# Reading a nanobody interface with SpoVG

The starting design is a nanobody (VHH) modelled against a helix and a strand of septation protein SpoVG from unclassified Candidatus Omnitrophota.

Target sequence: MIEVVRLFKCEGEGNIKAYADVQVAGEVIIKGLRVIAGESGLFVGMPANKSKKDGKYYDIVIFQGDSKKILEDAVLTAYKAE

Starting design: QVQLQESGGGLVQAGSSLRLACAATGSIGTINYMGWYRQAPGKQRGMVAIIGAYGSTLYADSVKGRFTISRDNAKNTVYLQMNSLKPEDTATYYCHATLLTVRGGRVKLYNYWGQGTQVTVSS

Backbone model:
């Protein structure tokens, strides 16, 4: 079960509209998910690190298959609830 | 407070279809997940299918391709279409809903369960 435990909406002009933390399987908390405004609407960005070699951001958490869709649904549901 | 009202259980022959429904009523805030769990005598309660507010779904492997979960957000109702029923599907089926609130950045989750409806599949 993927459960949102914290959601903080951002004020400002950027595409990042909120940060969220999720709990997975009742035991793991993944922090720093982002609600992002894209061309086709809102989506959820995974936690990422900036590479020292090229300055680009790379995801450090990957959800596979239907779990990613469930995660996005839960985070966006919490975003709309606030 | 939220009440979950289940309907559609019964006794059917193997190979038959059955449709479960579960309506949420009461002080409904934001519903996160709705879904169905089942428990046969001597077994643990297990997930059958869940559906999120935006239509994402997850199924137990044992029911993939045979069961379909759907949701009518206007009616706060979840459905489980059960096709090609097997004796192994015999169980009490429970509706489940997870609601959430967000206050000052904190998310609280609330779990609600239906009373269960019996599905019996004879061979």
């Amino acid at each position: 079960m993927i459960e949102v435990v914290r959601l903080f909406k951002c004020e400002g002009e950027g595409n990042i509209k909120a940060y969220a933390d999720v709990q997975v399987a009742g035991e793991v908390i993944i922090k720093g998910l982002r609600v992002i405004a894209g061309e086709s609407g809102l989506f959820v960005g995974m936690p990422a690190n900036k590479s020292k070699k090229d300055g680009k951001y790379y995801d450090i958490v990957i959800f596979q298959g239907d779990s990613k869709k469930i995660l996005e649904d839960a985070v966006l549901t919490a975003y709309k609830a606030e | 407070q939220v009440q979950l009202q289940e309907s559609g259980g019964g006794l059917v022959q193997a190979g038959s279809s059955l449709r479960l429904a579960c309506a949420a009523t009461g002080s409904i805030g934001t519903i996160n997940y709705m879904g169905w769990y089942r428990q046969a005598p001597g077994k643990q309660r297990g997930m059958v299918a869940i559906i999120g507010a935006y239509g994402s779904t997850l199924y137990a492997d044992s029911v993939k391709g045979r069961f379909t979960i759907s949701r009518d957000n206007a009616k706060n109702t979840v459905y489980l279409q059960m096709n090609s029923l097997k004796p192994e599907d015999t169980a009490t089926y429970y509706c489940h809903a997870t609601l959430l609130t967000v206050r000052g950045g904190r998310v609280k989750l609330y779990n609600y369960w239906g009373q269960g409806t019996q599905v019996t599949v004879s061979s």

Numbering is sequential along each chain, with no antibody scheme, and residues belong to the binder unless labelled as the target's. CDR2 residues A53 to S56 gather around target D73 with backbone hydrogen bonds, while Y33, I50 and L58 lean on target I70. CDR3 reaches from the helix to the strand, where G105 and V107 pair backbone to backbone with target L7 and V5.

All structures and effects on binding here are computed predictions, not measurements. Each variant is built on and compared with the reference, the best design so far.

## 1. R106->K

R106 in CDR3 only grazes target V5. What happens to binding if we go with lysine?

Prediction: Very little; it is roughly unchanged. K106 also grazes target V5, and I50 picks up a contact with target M1. Exchanging positive side chains at the rim probably matters little. The starting design remains the reference.

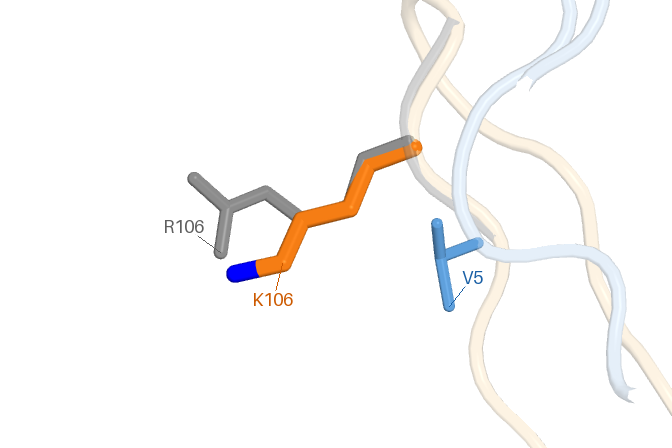
R106->K beside target V5, with the old side chain gray, the new one orange and target residues blue. Here and below, any dashes link polar atoms that lie close in one sampled model; the text counts only contacts that most of the models share.

## 2. G105->Y

G105 in CDR3 hydrogen-bonds to target L7, backbone to backbone. Is tyrosine here affinity-enhancing, affinity-reducing or affinity-neutral?

Prediction: Affinity-neutral. Y105 keeps that bond and rests against target F8, while I50 meets target M1. The backbone pairing seems to count for more than the side chain, and the reference stands.

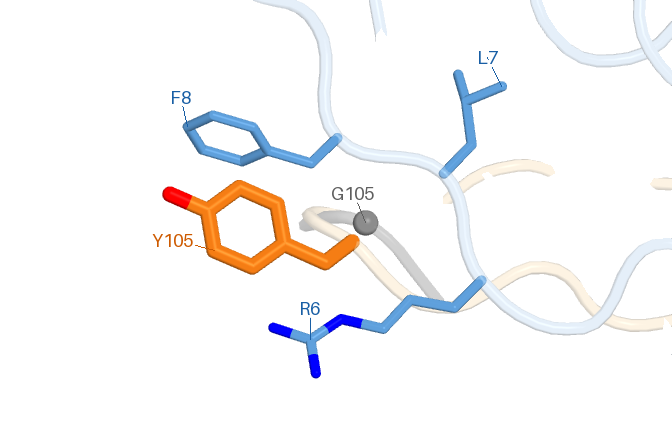
G105->Y with target R6, L7 and F8.

## 3. G52->V

G52 in CDR2 lies just within reach of target D73. Would you estimate that valine strengthens, weakens or preserves binding?

Prediction: Weakens it greatly, by this estimate. No reliable bound arrangement emerges. A branched side chain may crowd the helix or distort the loop that holds target D73. Glycine stays.

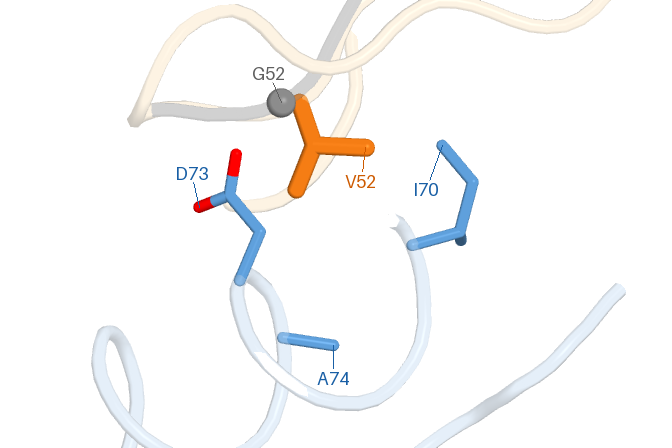
G52->V with target I70, D73 and A74.

## 4. Y54->R and L58->V

In CDR2, Y54 bonds to target D73 through its backbone and lies against target D73, L76 and T77. L58 touches target I70. Does introducing R54 and V58 improve binding?

Prediction: No, it is roughly neutral. R54 retains all those contacts except target T77, and V58 still reaches target I70. Arginine's long stem plausibly replaces much of the ring's packing. Neither substitution is kept.

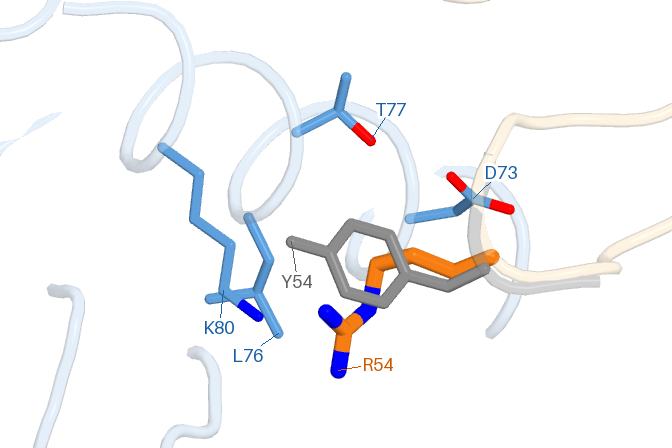
Y54->R with target D73, L76, T77 and K80.

## 5. Y33->D and S56->R

Y33 in CDR1 contacts target M1 and I70 and bonds to the backbone of target I2. S56 nestles against target K69, I70 and D73, bonding to that aspartate through both backbone and hydroxyl. What happens with D33 and R56?

Prediction: Binding gets much weaker. The nanobody cannot be placed with confidence, and the pair is dropped. Losing the ring, replacing a snug serine with bulky arginine, or both could be responsible.

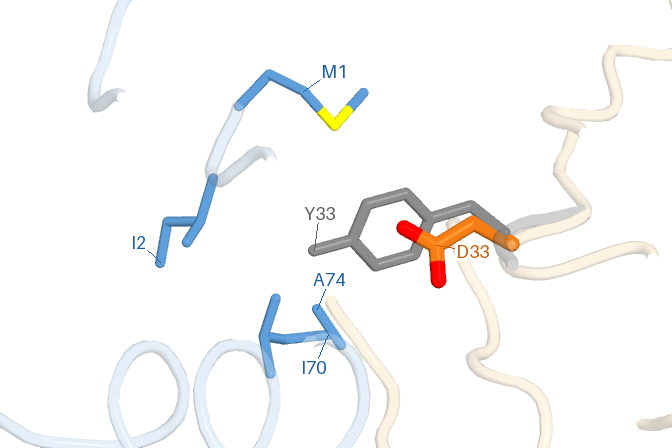
Y33->D laid onto the earlier design's pose, with target M1, I2, I70 and A74.

## 6. T30->D and Y54->F

T30 in CDR1 touches target A81, and Y54 covers target D73, L76 and T77. How would you categorise D30 with F54: enhancing, reducing or neutral?

Prediction: Affinity-reducing. The old contacts persist, and F54 adds target K80. N32 and L100 also meet target T77, and Y33 bonds to the backbone of target I70. These gains do not explain the decline, which cannot be assigned to either substitution. Both are discarded.

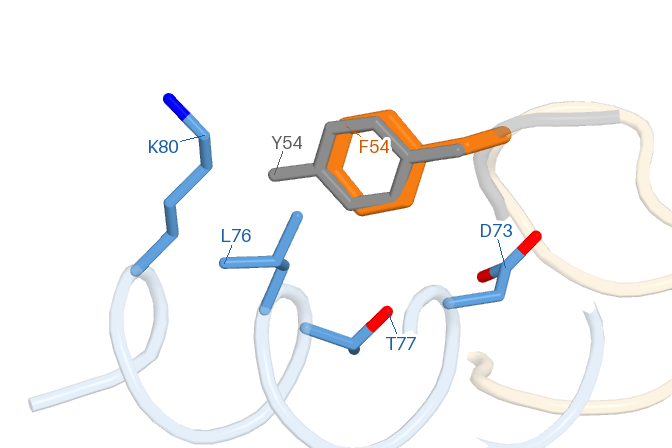
Y54->F with target D73, L76, T77 and K80.

## 7. Y33->D and A53->D

Y33 spans target M1, I2 and I70, while the A53 backbone bonds to target D73. Do aspartates at both positions strengthen, weaken or preserve binding?

Prediction: They weaken it sharply, leaving no trustworthy pose. New negative charges near target D73 may be repelled, and the ring at position 33 is gone. Y33->D also appears in variant 5, making it a suspect, though neither variant isolates it. The reference is unchanged.

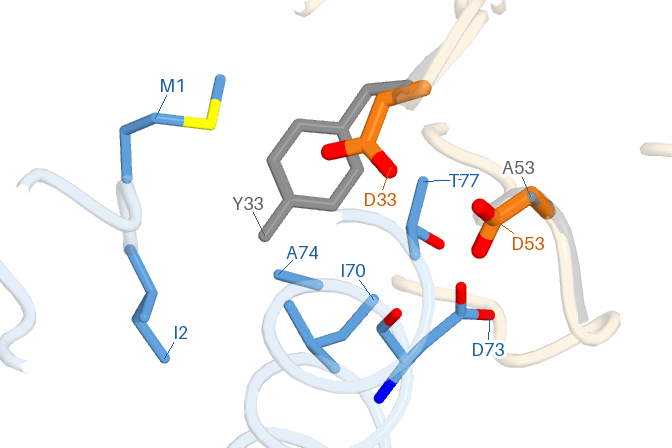
Y33->D and A53->D laid onto the earlier design's pose, with target M1, I2, I70, D73, A74 and T77.

## 8. T30->I

T30 rests on target A81 at the end of the helix. Does isoleucine improve binding?

Prediction: No, it makes little difference. I30 holds the same contact, suggesting that threonine's hydroxyl contributes little and either branched side chain serves. T30 is retained.

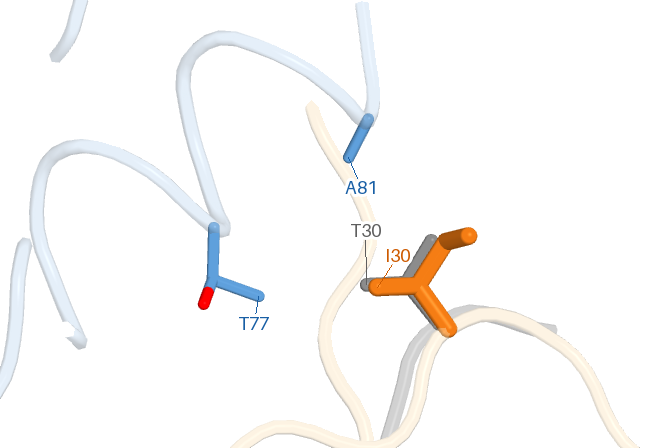
T30->I with target T77 and A81.

## 9. A53->D and L99->V

A53 offers a backbone hydrogen bond to target D73, whereas L99 in CDR3 has no lasting target contact. What happens if we go with D53 and V99?

Prediction: Binding gets weaker. D53 keeps the bond, touches target T77 and forms a salt bridge with target K80, and I50 meets target M1. V99 remains out of contact. The contacts show no obvious cost, though repulsion from target D73 or altered support for CDR3 is possible. The loss is milder than in variant 7, adding to the suspicion of Y33->D. Neither substitution is kept.

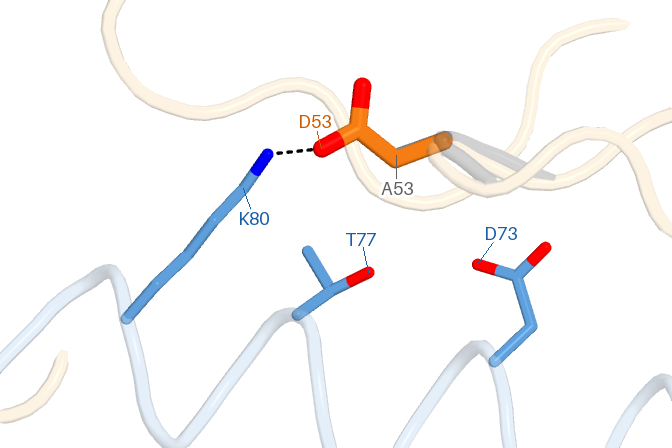
A53->D with target D73, T77 and K80.

## 10. N32->A and L109->Y

N32 in CDR1 skims target A74 and T77, and L109 in CDR3 lies against target E3. Is A32 with Y109 affinity-enhancing, affinity-reducing or affinity-neutral?

Prediction: Affinity-enhancing. Y109 stays against target E3 and adds a hydrogen bond to the backbone of target V4. A32 only brushes target T77, and Y33 loses its bond to target I2. Firmer attachment to the strand is a plausible reason, but the smaller residue at 32 may also help. Both substitutions enter the new reference.

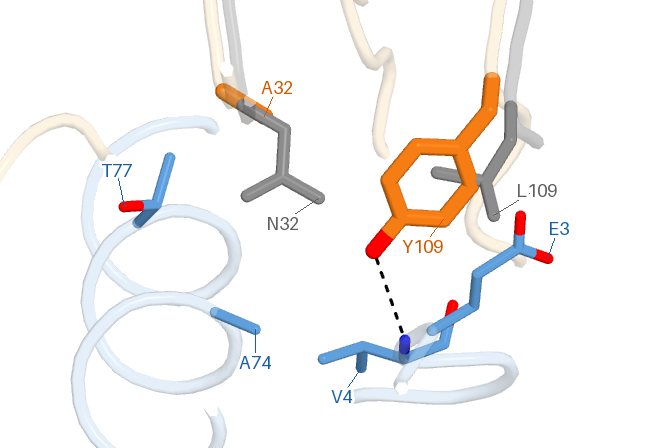
L109->Y and N32->A with target E3, V4, A74 and T77.

## 11. R106->I

R106 has only glancing contact with target V5. What is your best estimate for isoleucine: does it strengthen, weaken or preserve binding?

Prediction: Preserves it, by this estimate. I106 merely skims target V5 and R6, so it probably buries too little nonpolar surface to help. It is not adopted.

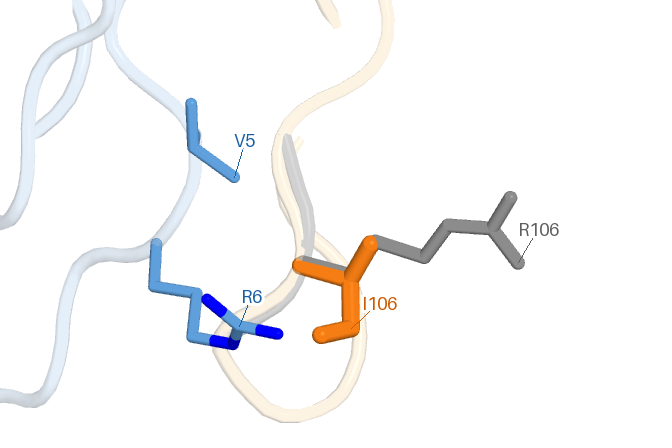
R106->I with target V5 and R6.

## 12. Y33->F

In the current reference, Y33 leans on target I70. Does phenylalanine improve binding?

Prediction: Yes. F33 packs against both target I70 and A74; elsewhere, R106 comes near the like-charged target R6. The tyrosine hydroxyl has had no bond to the target since variant 10, so removing it may let the ring settle on this nonpolar patch without burying an unpaired polar group. This variant becomes the reference.

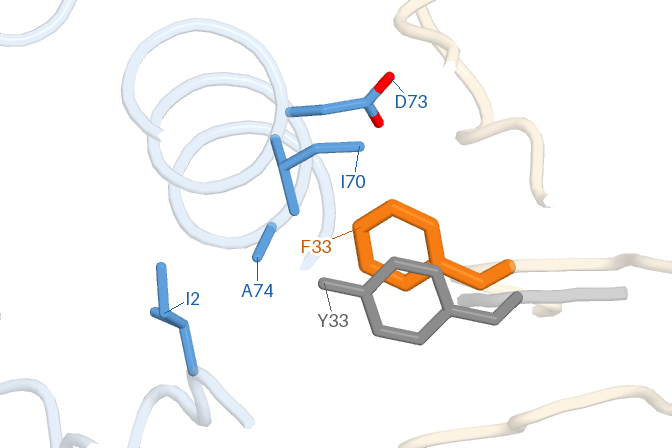
Y33->F with target I2, I70, D73 and A74.

## 13. L100->F and V102->T

In CDR3, L100 covers target T77 and A78, and V102 covers target A78 and E82. What happens to binding with F100 and T102?

Prediction: It gets weaker. F100 extends to target A74 and A32 meets target T77, but T102 makes only faint contact with target A78, A81 and E82. Polar threonine may suit this patch poorly, or the larger ring may displace the loop. The pair is set aside.

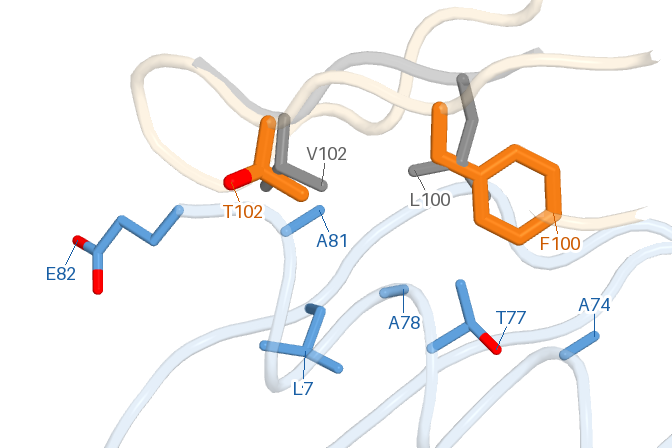
L100->F and V102->T with target L7, A74, T77, A78, A81 and E82.

## 14. R106->I

With F33 in place, R106 sits close to another positive side chain, target R6. Is isoleucine now enhancing, reducing or neutral for affinity?

Prediction: Affinity-neutral. I106 removes the like-charge pairing and lightly touches target V5. Any repulsion is probably mild, since flexible arginines at a rim can move apart. The reference keeps R106.

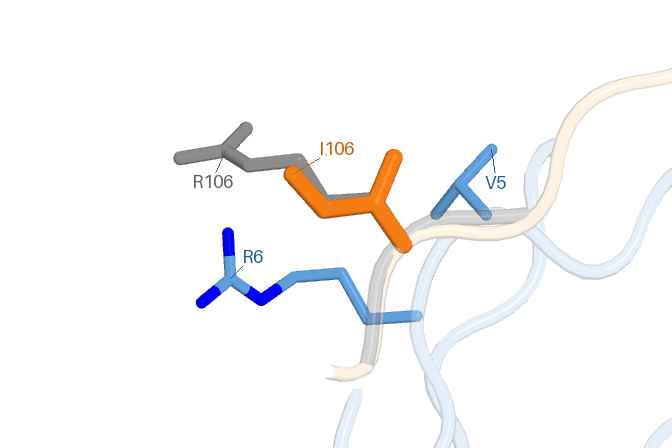
R106->I beside target V5 and R6.

## 15. F33->R and L58->M

F33 sits on target I70 and A74, and L58 on target D66 and I70. Would R33 with M58 strengthen, weaken or preserve binding?

Prediction: The pair preserves it. R33 trades the ring's packing for a salt bridge with target E3, M58 scarcely reaches target I70, and A53 gains contact with target T77. The charge pairing may offset the lost packing. Neither substitution is carried forward.

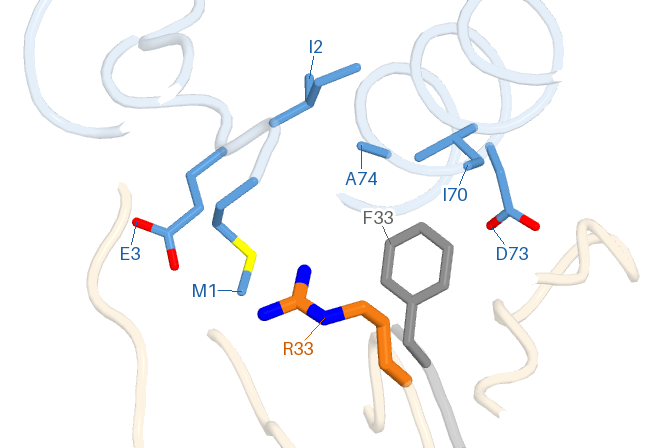
F33->R with target M1, I2, E3, I70, D73 and A74.

## 16. G105->N

G105 pairs with the backbone of target L7. Does asparagine improve binding?

Prediction: No, it is roughly neutral. N105 keeps the pairing and touches target F8, while V102 loses contact with target E82. As with tyrosine, the backbone bond appears to tolerate an added side chain. G105 stays.

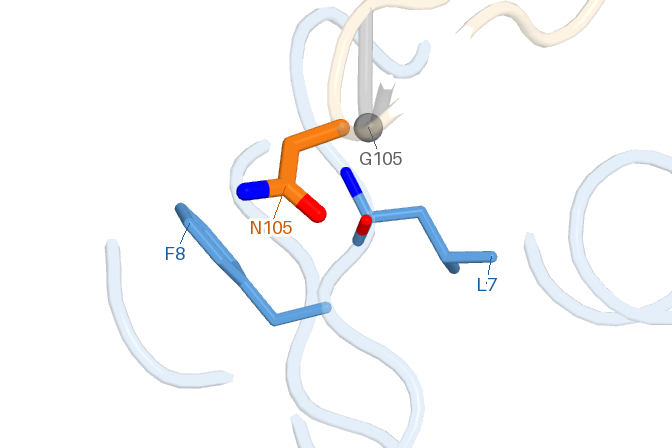
G105->N with target L7 and F8.

## 17. A32->P

A32 lightly brushes target D73 and T77. What happens if we go with proline?

Prediction: Binding gets weaker. P32 presses on target T77, but V102 loses its packing against target A78, and R106 moves away from target R6. Proline's rigid backbone may reshape CDR1 and shift how CDR3 meets the helix. Alanine is retained.

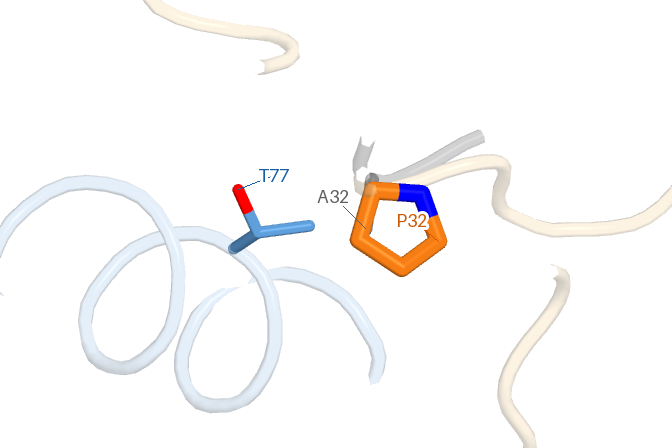
A32->P with target T77.

## 18. Y54->D

Y54 lies across target D73, L76 and T77, with its backbone bonded to the first of these. How would you categorise aspartate here: enhancing, reducing or neutral?

Prediction: Strongly affinity-reducing. No dependable complex is found, and Y54 stays. A short acid probably cannot cover this surface and is repelled by target D73. The tolerance of arginine in variant 4 suggests that reach and charge matter more than an aromatic ring.

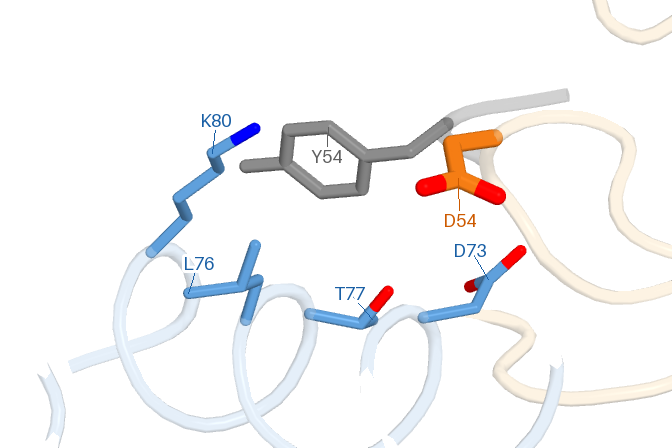
Y54->D with target D73, L76, T77 and K80.

## 19. G55->S

G55 in CDR2 gives a backbone hydrogen bond to target D73. Do you expect serine to strengthen, weaken or preserve binding?

Prediction: Preserves it, by this estimate. S55 makes the same bond and adds no contact, so the turn seems to have room for a small side chain without benefiting. The reference is unchanged.

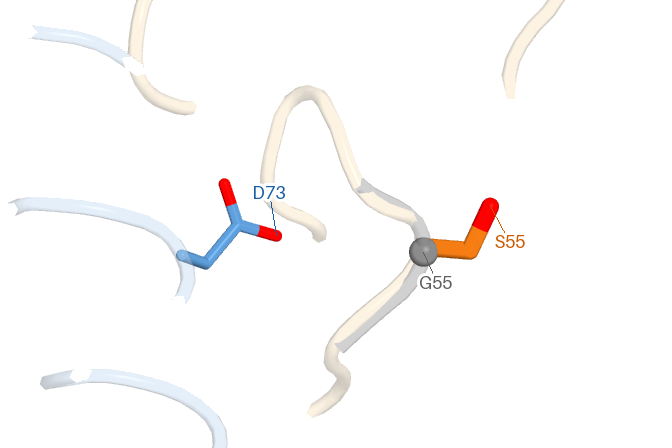
G55->S with target D73.

## The resulting design

The best design overall is variant 12, carrying N32->A, Y33->F and L109->Y. It is predicted to bind far better than the starting design, with moderate confidence in the modelled interface.

Final design: QVQLQESGGGLVQAGSSLRLACAATGSIGTIAFMGWYRQAPGKQRGMVAIIGAYGSTLYADSVKGRFTISRDNAKNTVYLQMNSLKPEDTATYYCHATLLTVRGGRVKYYNYWGQGTQVTVSS

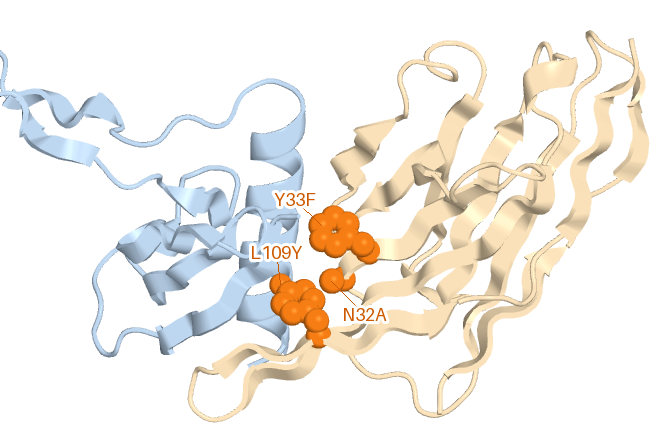
The whole final complex, with the target pale blue, the binder pale orange and side chains that differ from the start as orange spheres.

## What this target wants from a binder

On the helix, the predictions favor a compact CDR2 turn whose backbone at 53 to 56 surrounds target D73. Glycine at 52, a long side chain at 54 and serine at 56 appear to suit that arrangement. Nonpolar packing flanks it, with F33, I50 and L58 around target I70, and L100 and V102 around target A78. Phenylalanine at 33 is the only gain traced to a single substitution, although arginine, reaching target E3, is tolerated there alongside M58.

On the strand, they favor backbone pairing through 105 and 107, plus a tyrosine at 109 that bonds to target V4, whose benefit is seen only together with A32. Positions 30, 55, 105 and 106 accept some substitutions without predicted gain.

The predictions argue against valine at 52, aspartate at 54 and proline at 32. Paired substitutions also counsel caution, less firmly, with aspartate at 33 or 53, arginine at 56, D30 with F54, and F100 with T102. Above all, they favor keeping extra negative charge and crowding away from target D73.